Nanobody mutations against a DUF7344 domain-containing protein from Haloarcula sp. Atlit-7R

Target sequence: MTNRSAFPELSDTEYHSLLSSKRRRATLVALADQEHPVDLTDLAVAVGAHETNTPASEVAVDDLVVLSLHHHHLPKMNDLGVLDYDPKTKRVR

Starting nanobody binder, numbered sequentially like the target: QVQLQESGGGLVQAGGSLRLSCAASGSVSSRYFMTWYRQAPGKQREWVATMLSSDLLDYASSVEGRFTLSRDNAKNTVYLQMNSLKPEDTAVYYCNLFQRRDFYWGQGTQVTVSS

This is the structural model for those sequences.
Amino acid sequence: MTNRSAFPELSDTEYHSLLSSKRRRATLVALADQEHPVDLTDLAVAVGAHETNTPASEVAVDDLVVLSLHHHHLPKMNDLGVLDYDPKTKRVR
Amino acid sequence: QVQLQESGGGLVQAGGSLRLSCAASGSVSSRYFMTWYRQAPGKQREWVATMLSSDLLDYASSVEGRFTLSRDNAKNTVYLQMNSLKPEDTAVYYCNLFQRRDFYWGQGTQVTVSS
């Protein structure tokens, strides 16, 4: 069992940093509607759909979205304690 | 642990208005994100609107300009003001709260818009 229920809330600086990226904002919205754990590829499609205000069925996988989520945004969000990202399995819990 | 209670649904004529409430109780963080979804019979659940902060509000294109989010922090309650309602807005509306790796869902409130 983790001690996440006692985990401190985000500081003002951490909160503003989290929300400063359009990509991270879209990720937060997309995650709420996904079956967890979420595959990186499925998340990238949902993020792209949200960013372009387009149905997900009409959105192709965008390699740049995938790469930015994998290398930058998901690790950052994981480090902030907002989500759990496993870069080996490429899944968000 | 957080519990969510939606309210404010009902039957309304096309062109009418309703205000939905999502009240959060329990161990509610000061840094939560609130999303409204809706699901019509036989259809997949559809994203409606998200409040990331008082200044960062996002809406599905199908509701933008007609629906408005607001928050009462003293009550830990988020509101969805729905104006100019159409029959295609008919659905069960669910609120979802996200805080620090945890997602919580309400039980839903029925909105029915008659022509």

All structures here are modeled, and the effects on binding are estimates that no experiment has tested.

1. The starting design is the first reference, the design a mutant is built from and compared with. Its S30, in CDR1, hydrogen-bonds to target E9. What happens to binding when the binder carries S30P? Prediction: binding probably stays level. Proline has neither a hydroxyl nor a backbone NH and only grazes E9, so the lost bonds seem dispensable. The reference stands.

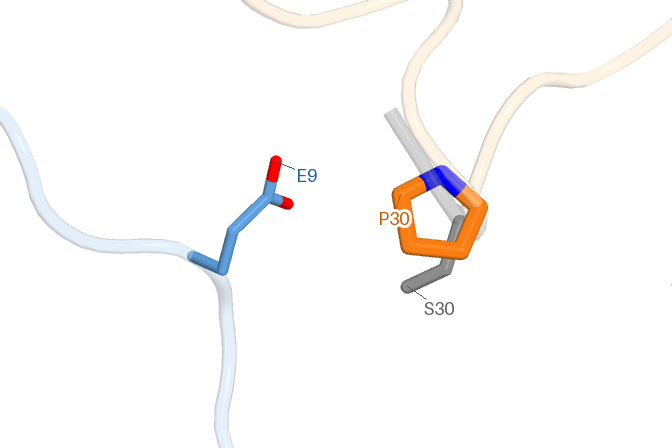
S30P beside target E9, with the old side chain in gray, the new one in orange and target residues in blue. In every panel, a dashed line is a polar contact in that particular model; a bond that most other predictions lack is treated as absent in the text.

2. Binder D58, in CDR2, hydrogen-bonds to target H50. How does D58E alter recognition of the target? Prediction: recognition is essentially unchanged. The longer glutamate keeps that bond and forms a salt bridge with target R25, yet the new pairing brings no clear benefit. The mutation is not kept.

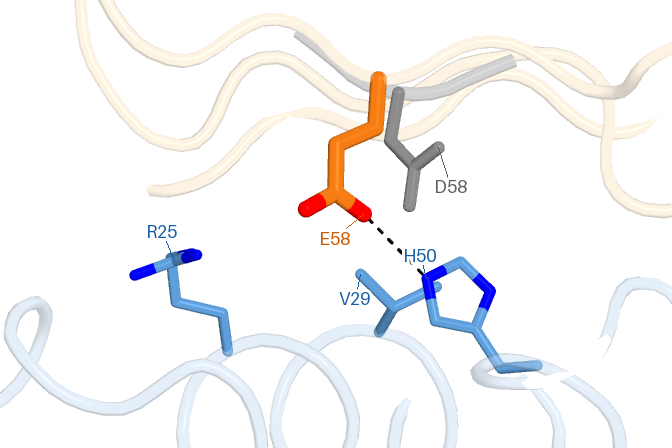
D58E with target R25, V29 and H50.

3. Binder R100, in CDR3, rests against target F7 and hydrogen-bonds to the backbone of P8. Is binding better after R100L, or not? Prediction: not better, but about the same. Leucine gives up both contacts and just brushes target V82, while binder S29 and R101 lose hydrogen bonds to target E9 and L83. These contacts apparently contribute little, and the reference stays.

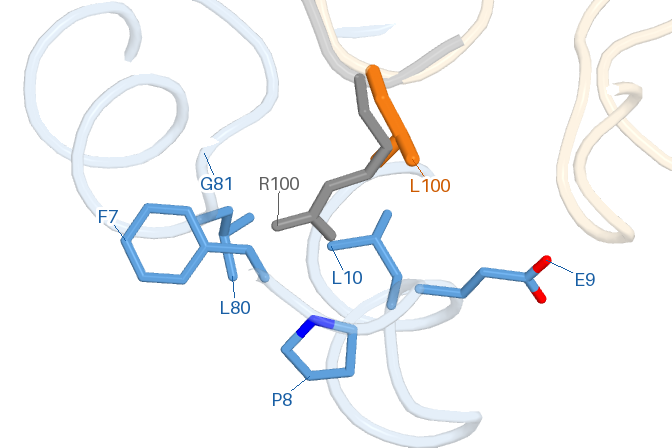
R100L near target F7, P8, E9, L80 and G81.

4. Binder L52, in CDR2, lies against target R25 and L28, and its backbone hydrogen-bonds to target Y15. What happens to binding with L52F? Prediction: binding probably improves greatly. Phenylalanine keeps these contacts and also reaches target L19, so the larger ring likely covers this helical, mostly nonpolar patch more fully. Among other adjustments, binder D58 switches from target H50 to a salt bridge with R25. This mutant becomes the reference.

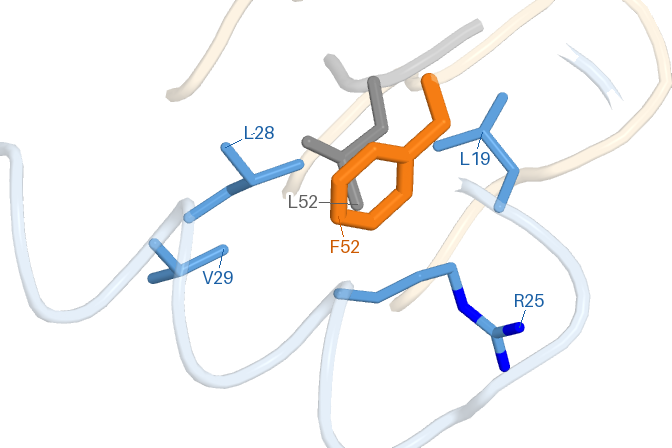
L52F among target L19, R25, L28 and V29.

5. In the new reference, binder R100 forms a salt bridge with target E9. How does R100K alter recognition? Prediction: recognition hardly changes. Lysine retains the charge but loses the bridge, making only glancing contact with target F7. As with leucine, the result suggests that arginine is optional here. The reference is unchanged.

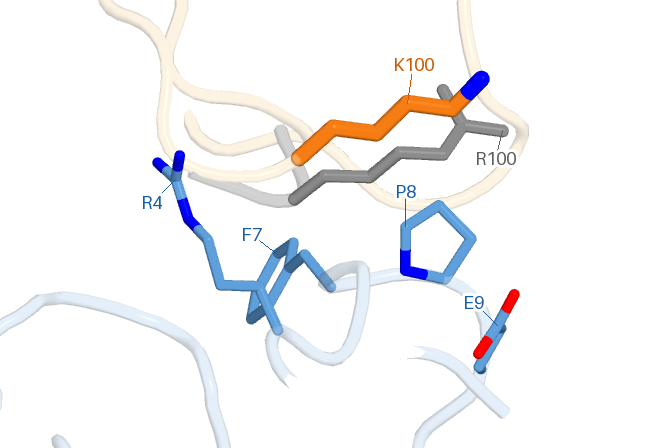
R100K with target R4, F7, P8 and E9.

6. Binder F33, in CDR1, contacts target Y15, L18, L19 and L28. In CDR3, N96 grazes target A32, and F103 lies against L31 and A32. Is binding better after F33Y/N96L/F103I? Prediction: no, it is far worse. Of the old partners, Y33 keeps only target L28, now also hydrogen-bonding to its backbone. L96 and I103 both press against target A32, and the L31 contact disappears. Lost nonpolar contact or crowding could be responsible, but no single mutation can be blamed. All three are dropped.

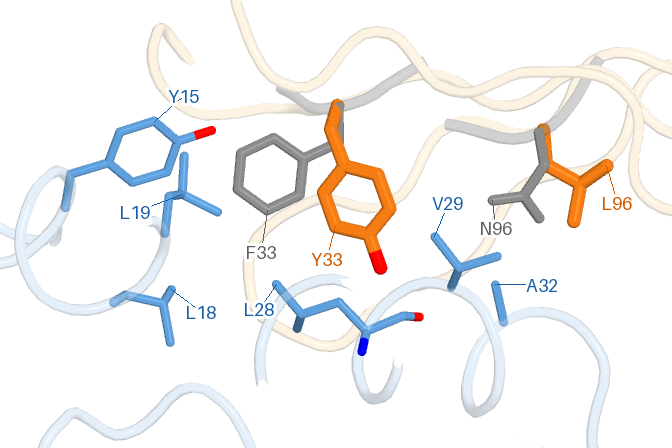
F33Y and N96L with target Y15, L18, L19, L28 and A32.

7. Binder R31, in CDR1, touches target Y15 and forms a salt bridge with D12. What does R31H do to binding? Prediction: binding probably improves. Histidine hydrogen-bonds to D12 and still sits against Y15. The backbone of binder Y32 gains a hydrogen bond to target Y15, while binder F33 loses contact with Y15, L18 and L19. The compact polar ring may let the loop settle more favorably. This mutant, carrying R31H/L52F, becomes the reference.

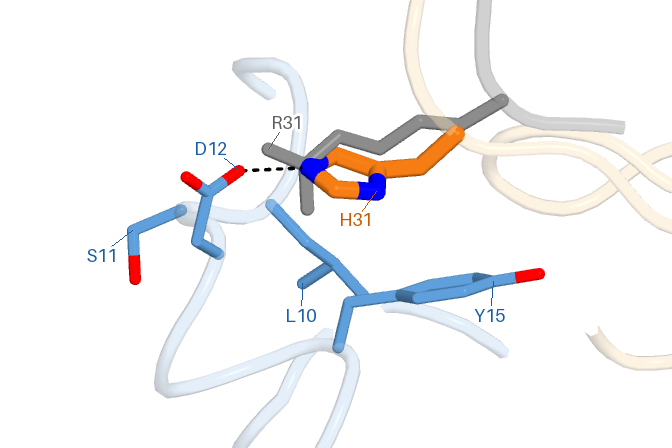
R31H with target L10, S11, D12 and Y15.

8. Binder H31 contacts target D12 and Y15, and R100 pairs with target E9. Binder R101, in CDR3, touches target R4, F7 and V82, hydrogen-bonds to the L83 backbone and forms a salt bridge with D84. How does H31W/R100V/R101K alter recognition? Prediction: recognition worsens sharply. The binder shifts on the target, and W31 finds no stable partner. V100 meets target P8, while K101 lies against G81 and V82 and keeps the D84 bridge. Binder S29 and Y32 lose their hydrogen bonds to the target. Tryptophan may be too bulky, though the three effects cannot be separated. The reference stands.

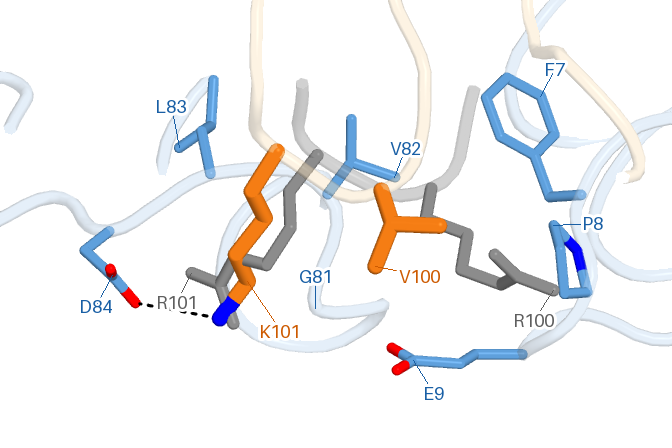
R100V and R101K near target F7, P8, E9, V82 and D84.

9. Binder F98, in CDR3, sits against target L28. Is binding better after F98I, or not? Prediction: it is much worse. Isoleucine contacts target A32 instead, the binder changes position, and its H31 no longer rests against target D12. The ring's reach to L28 probably helps seat the whole binder, which a shorter, branched side chain fails to do. F98 stays.

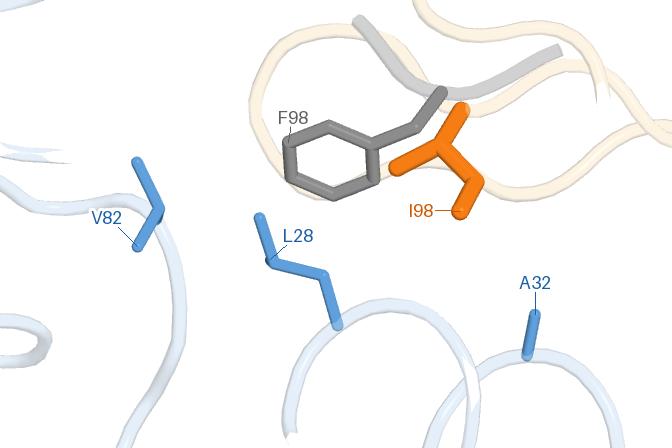
F98I with target L28, A32 and V82.

10. Binder H31 engages target D12 and Y15, the backbone of binder Y32 bonds to Y15, and binder L56, in CDR2, lies along target R25. What happens to binding with H31L/Y32Q/L56E? Prediction: binding probably deteriorates greatly. L31 keeps Y15 but loses D12, and Q32 loses the backbone bond. E56 forms a salt bridge with R25, which evidently does not rescue the combination. Any of the three could contribute to the decline, and none is kept.

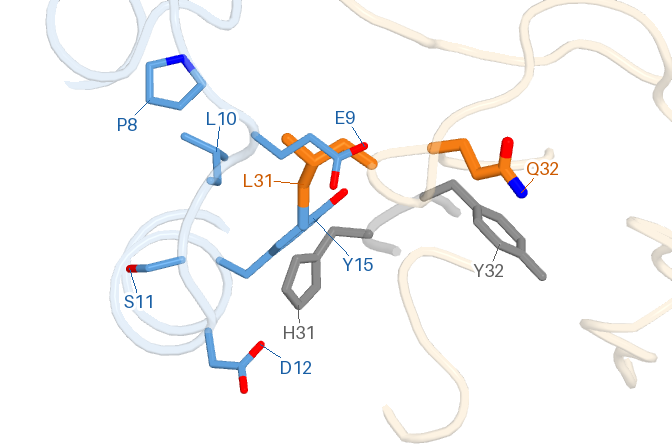
H31L and Y32Q near target E9, D12 and Y15.

11. Binder F33 now contacts only target L28. How does F33I alter recognition? Prediction: recognition stays about the same. Isoleucine lightly brushes target Y15, L19 and L28, and binder D58 loses its bridge to target R25. In this reference, a smaller nonpolar side chain seems sufficient at position 33. The mutation is not adopted.

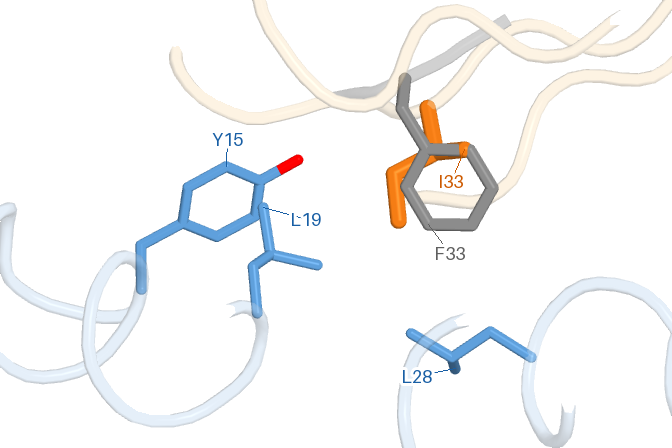
F33I with target Y15, L19 and L28.

12. Binder N96 makes only faint contact with target A32. Is binding better after N96W? Prediction: no, far worse. Tryptophan presses against target A32 and D33, so a shortage of contact does not explain the result. There may be little room beside this helix, which would also fit the earlier mutant containing N96L. The reference stays.

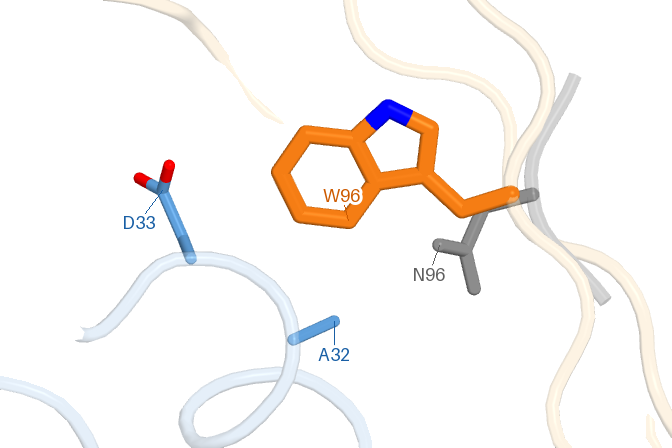
N96W with target A32 and D33.

13. Binder Y32, in CDR1, hydrogen-bonds to target Y15 through its backbone. What happens to binding with Y32I? Prediction: binding probably deteriorates markedly. The bond disappears, as it did in the mutant containing Y32Q, and binder R100 draws away from target E9. Binder F33 regains target Y15, L18 and L19 without making up the loss. Isoleucine, branched close to the backbone, may disturb the loop's shape. It is not kept.

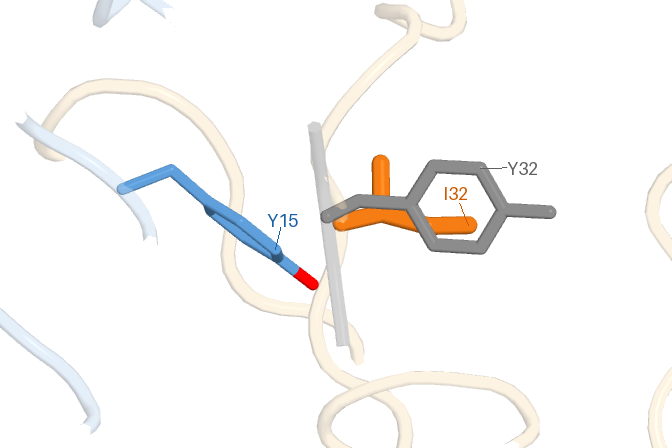
Y32I beside target Y15.

14. Binder T50, in CDR2, touches target V29. How does T50S alter recognition? Prediction: recognition is about unchanged. With a methyl group gone, serine scarcely reaches V29, but binder Y37 now contacts it and may compensate. Binder R101 also gains a hydrogen bond to the backbone of target G81. The reference stands.

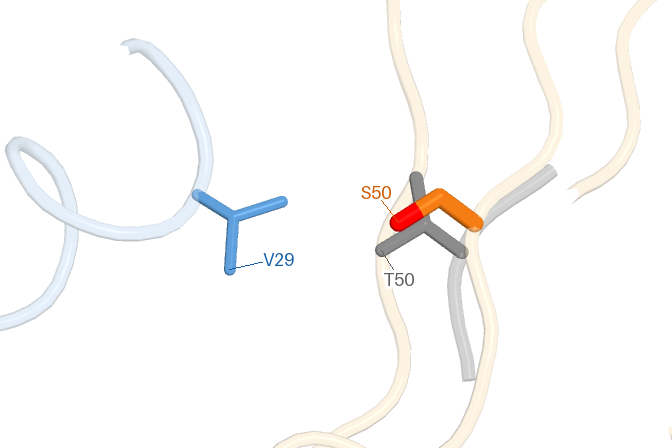
T50S beside target V29.

15. The reference still has Y32, with its backbone bond to target Y15. Is binding better after Y32N, or not? Prediction: not better, but roughly equal. Asparagine preserves the bond, and binder R101 again bonds to target G81. Taken with the isoleucine and glutamine variants, this suggests that backbone placement matters more here than the aromatic ring. Y32 is retained.

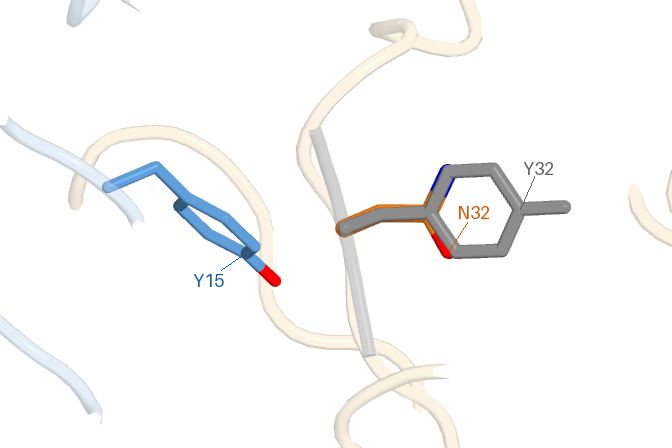
Y32N beside target Y15.

16. Binder L56 lies along target R25. What happens to binding with L56S? Prediction: binding probably deteriorates greatly. Serine hardly reaches R25, and new contacts between binder R101 and target G81 do not offset the change. Leucine likely covers the nonpolar stem of the arginine, a role for which serine and the earlier glutamate are both poorly suited. L56 stays.

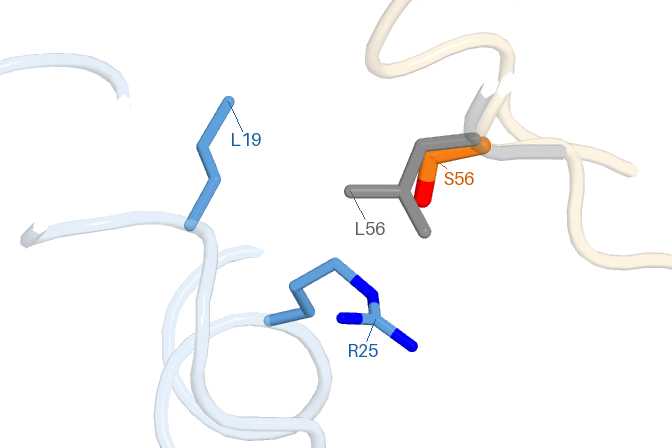
L56S with target L19 and R25.

17. Binder S29, in CDR1, hydrogen-bonds to target E9. In CDR2, S53 has no lasting target contact, and D58 forms a salt bridge with target R25. How does S29Q/S53T/D58E alter recognition? Prediction: recognition improves. Q29 rests against E9, T53 brushes target Y15 and L19, and E58 keeps the R25 bridge. Binder S30 gains a backbone bond to E9, R100 trades its E9 bridge for target F7 and P8, and T50 loses target V29. D58E alone was neutral in the starting design, but the individual contributions here are unresolved. This mutant becomes the reference.

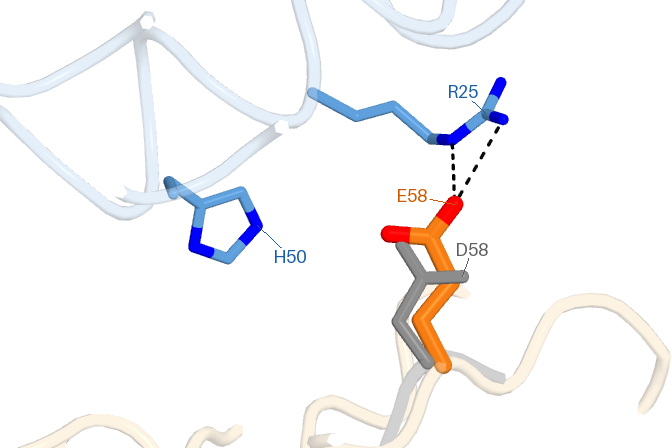
D58E with target R25 and H50.

The best design overall carries S29Q/R31H/L52F/S53T/D58E. It is predicted to bind far better than the starting design, and its interface is modeled with confidence.

Final sequence: QVQLQESGGGLVQAGGSLRLSCAASGSVQSHYFMTWYRQAPGKQREWVATMFTSDLLEYASSVEGRFTLSRDNAKNTVYLQMNSLKPEDTAVYYCNLFQRRDFYWGQGTQVTVSS

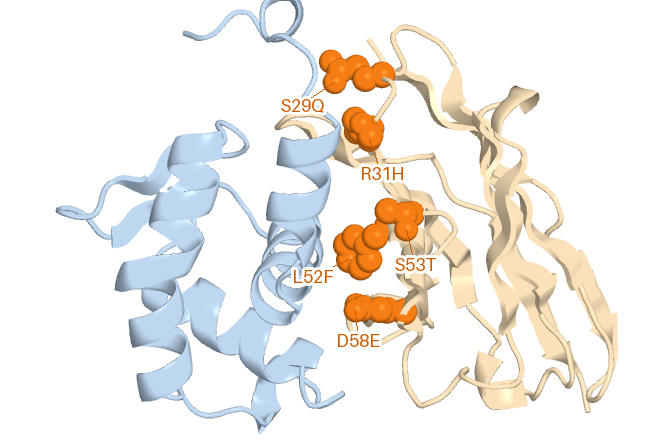
The final complex, with the target in pale blue, the binder in pale orange and the side chains that differ from the start as orange spheres.

For this target, the predictions favor nonpolar coverage of the helical surface around L19, R25, L28 and V29. On the binder, that means phenylalanine at 52, phenylalanine at 98 to reach target L28, and leucine at 56 along target R25. In CDR1, they favor histidine at 31, facing target D12 and Y15, and a residue at 32, such as tyrosine or asparagine, that preserves the backbone bond to Y15.

The final model also has salt bridges from binder R45, E58, R101 and D102 to target D33, R25, D84 and R4, respectively, though no mutant shows that any one of them is required. Binder positions 30, 33, 50 and 100 tolerate the single substitutions tried, with no predicted gain. The predictions argue against a bulky residue at 96, isoleucine at 32 or 98, and a small polar residue at 56. Throughout, they favor a close fit and a well-placed backbone over simply adding contacts or charge pairs.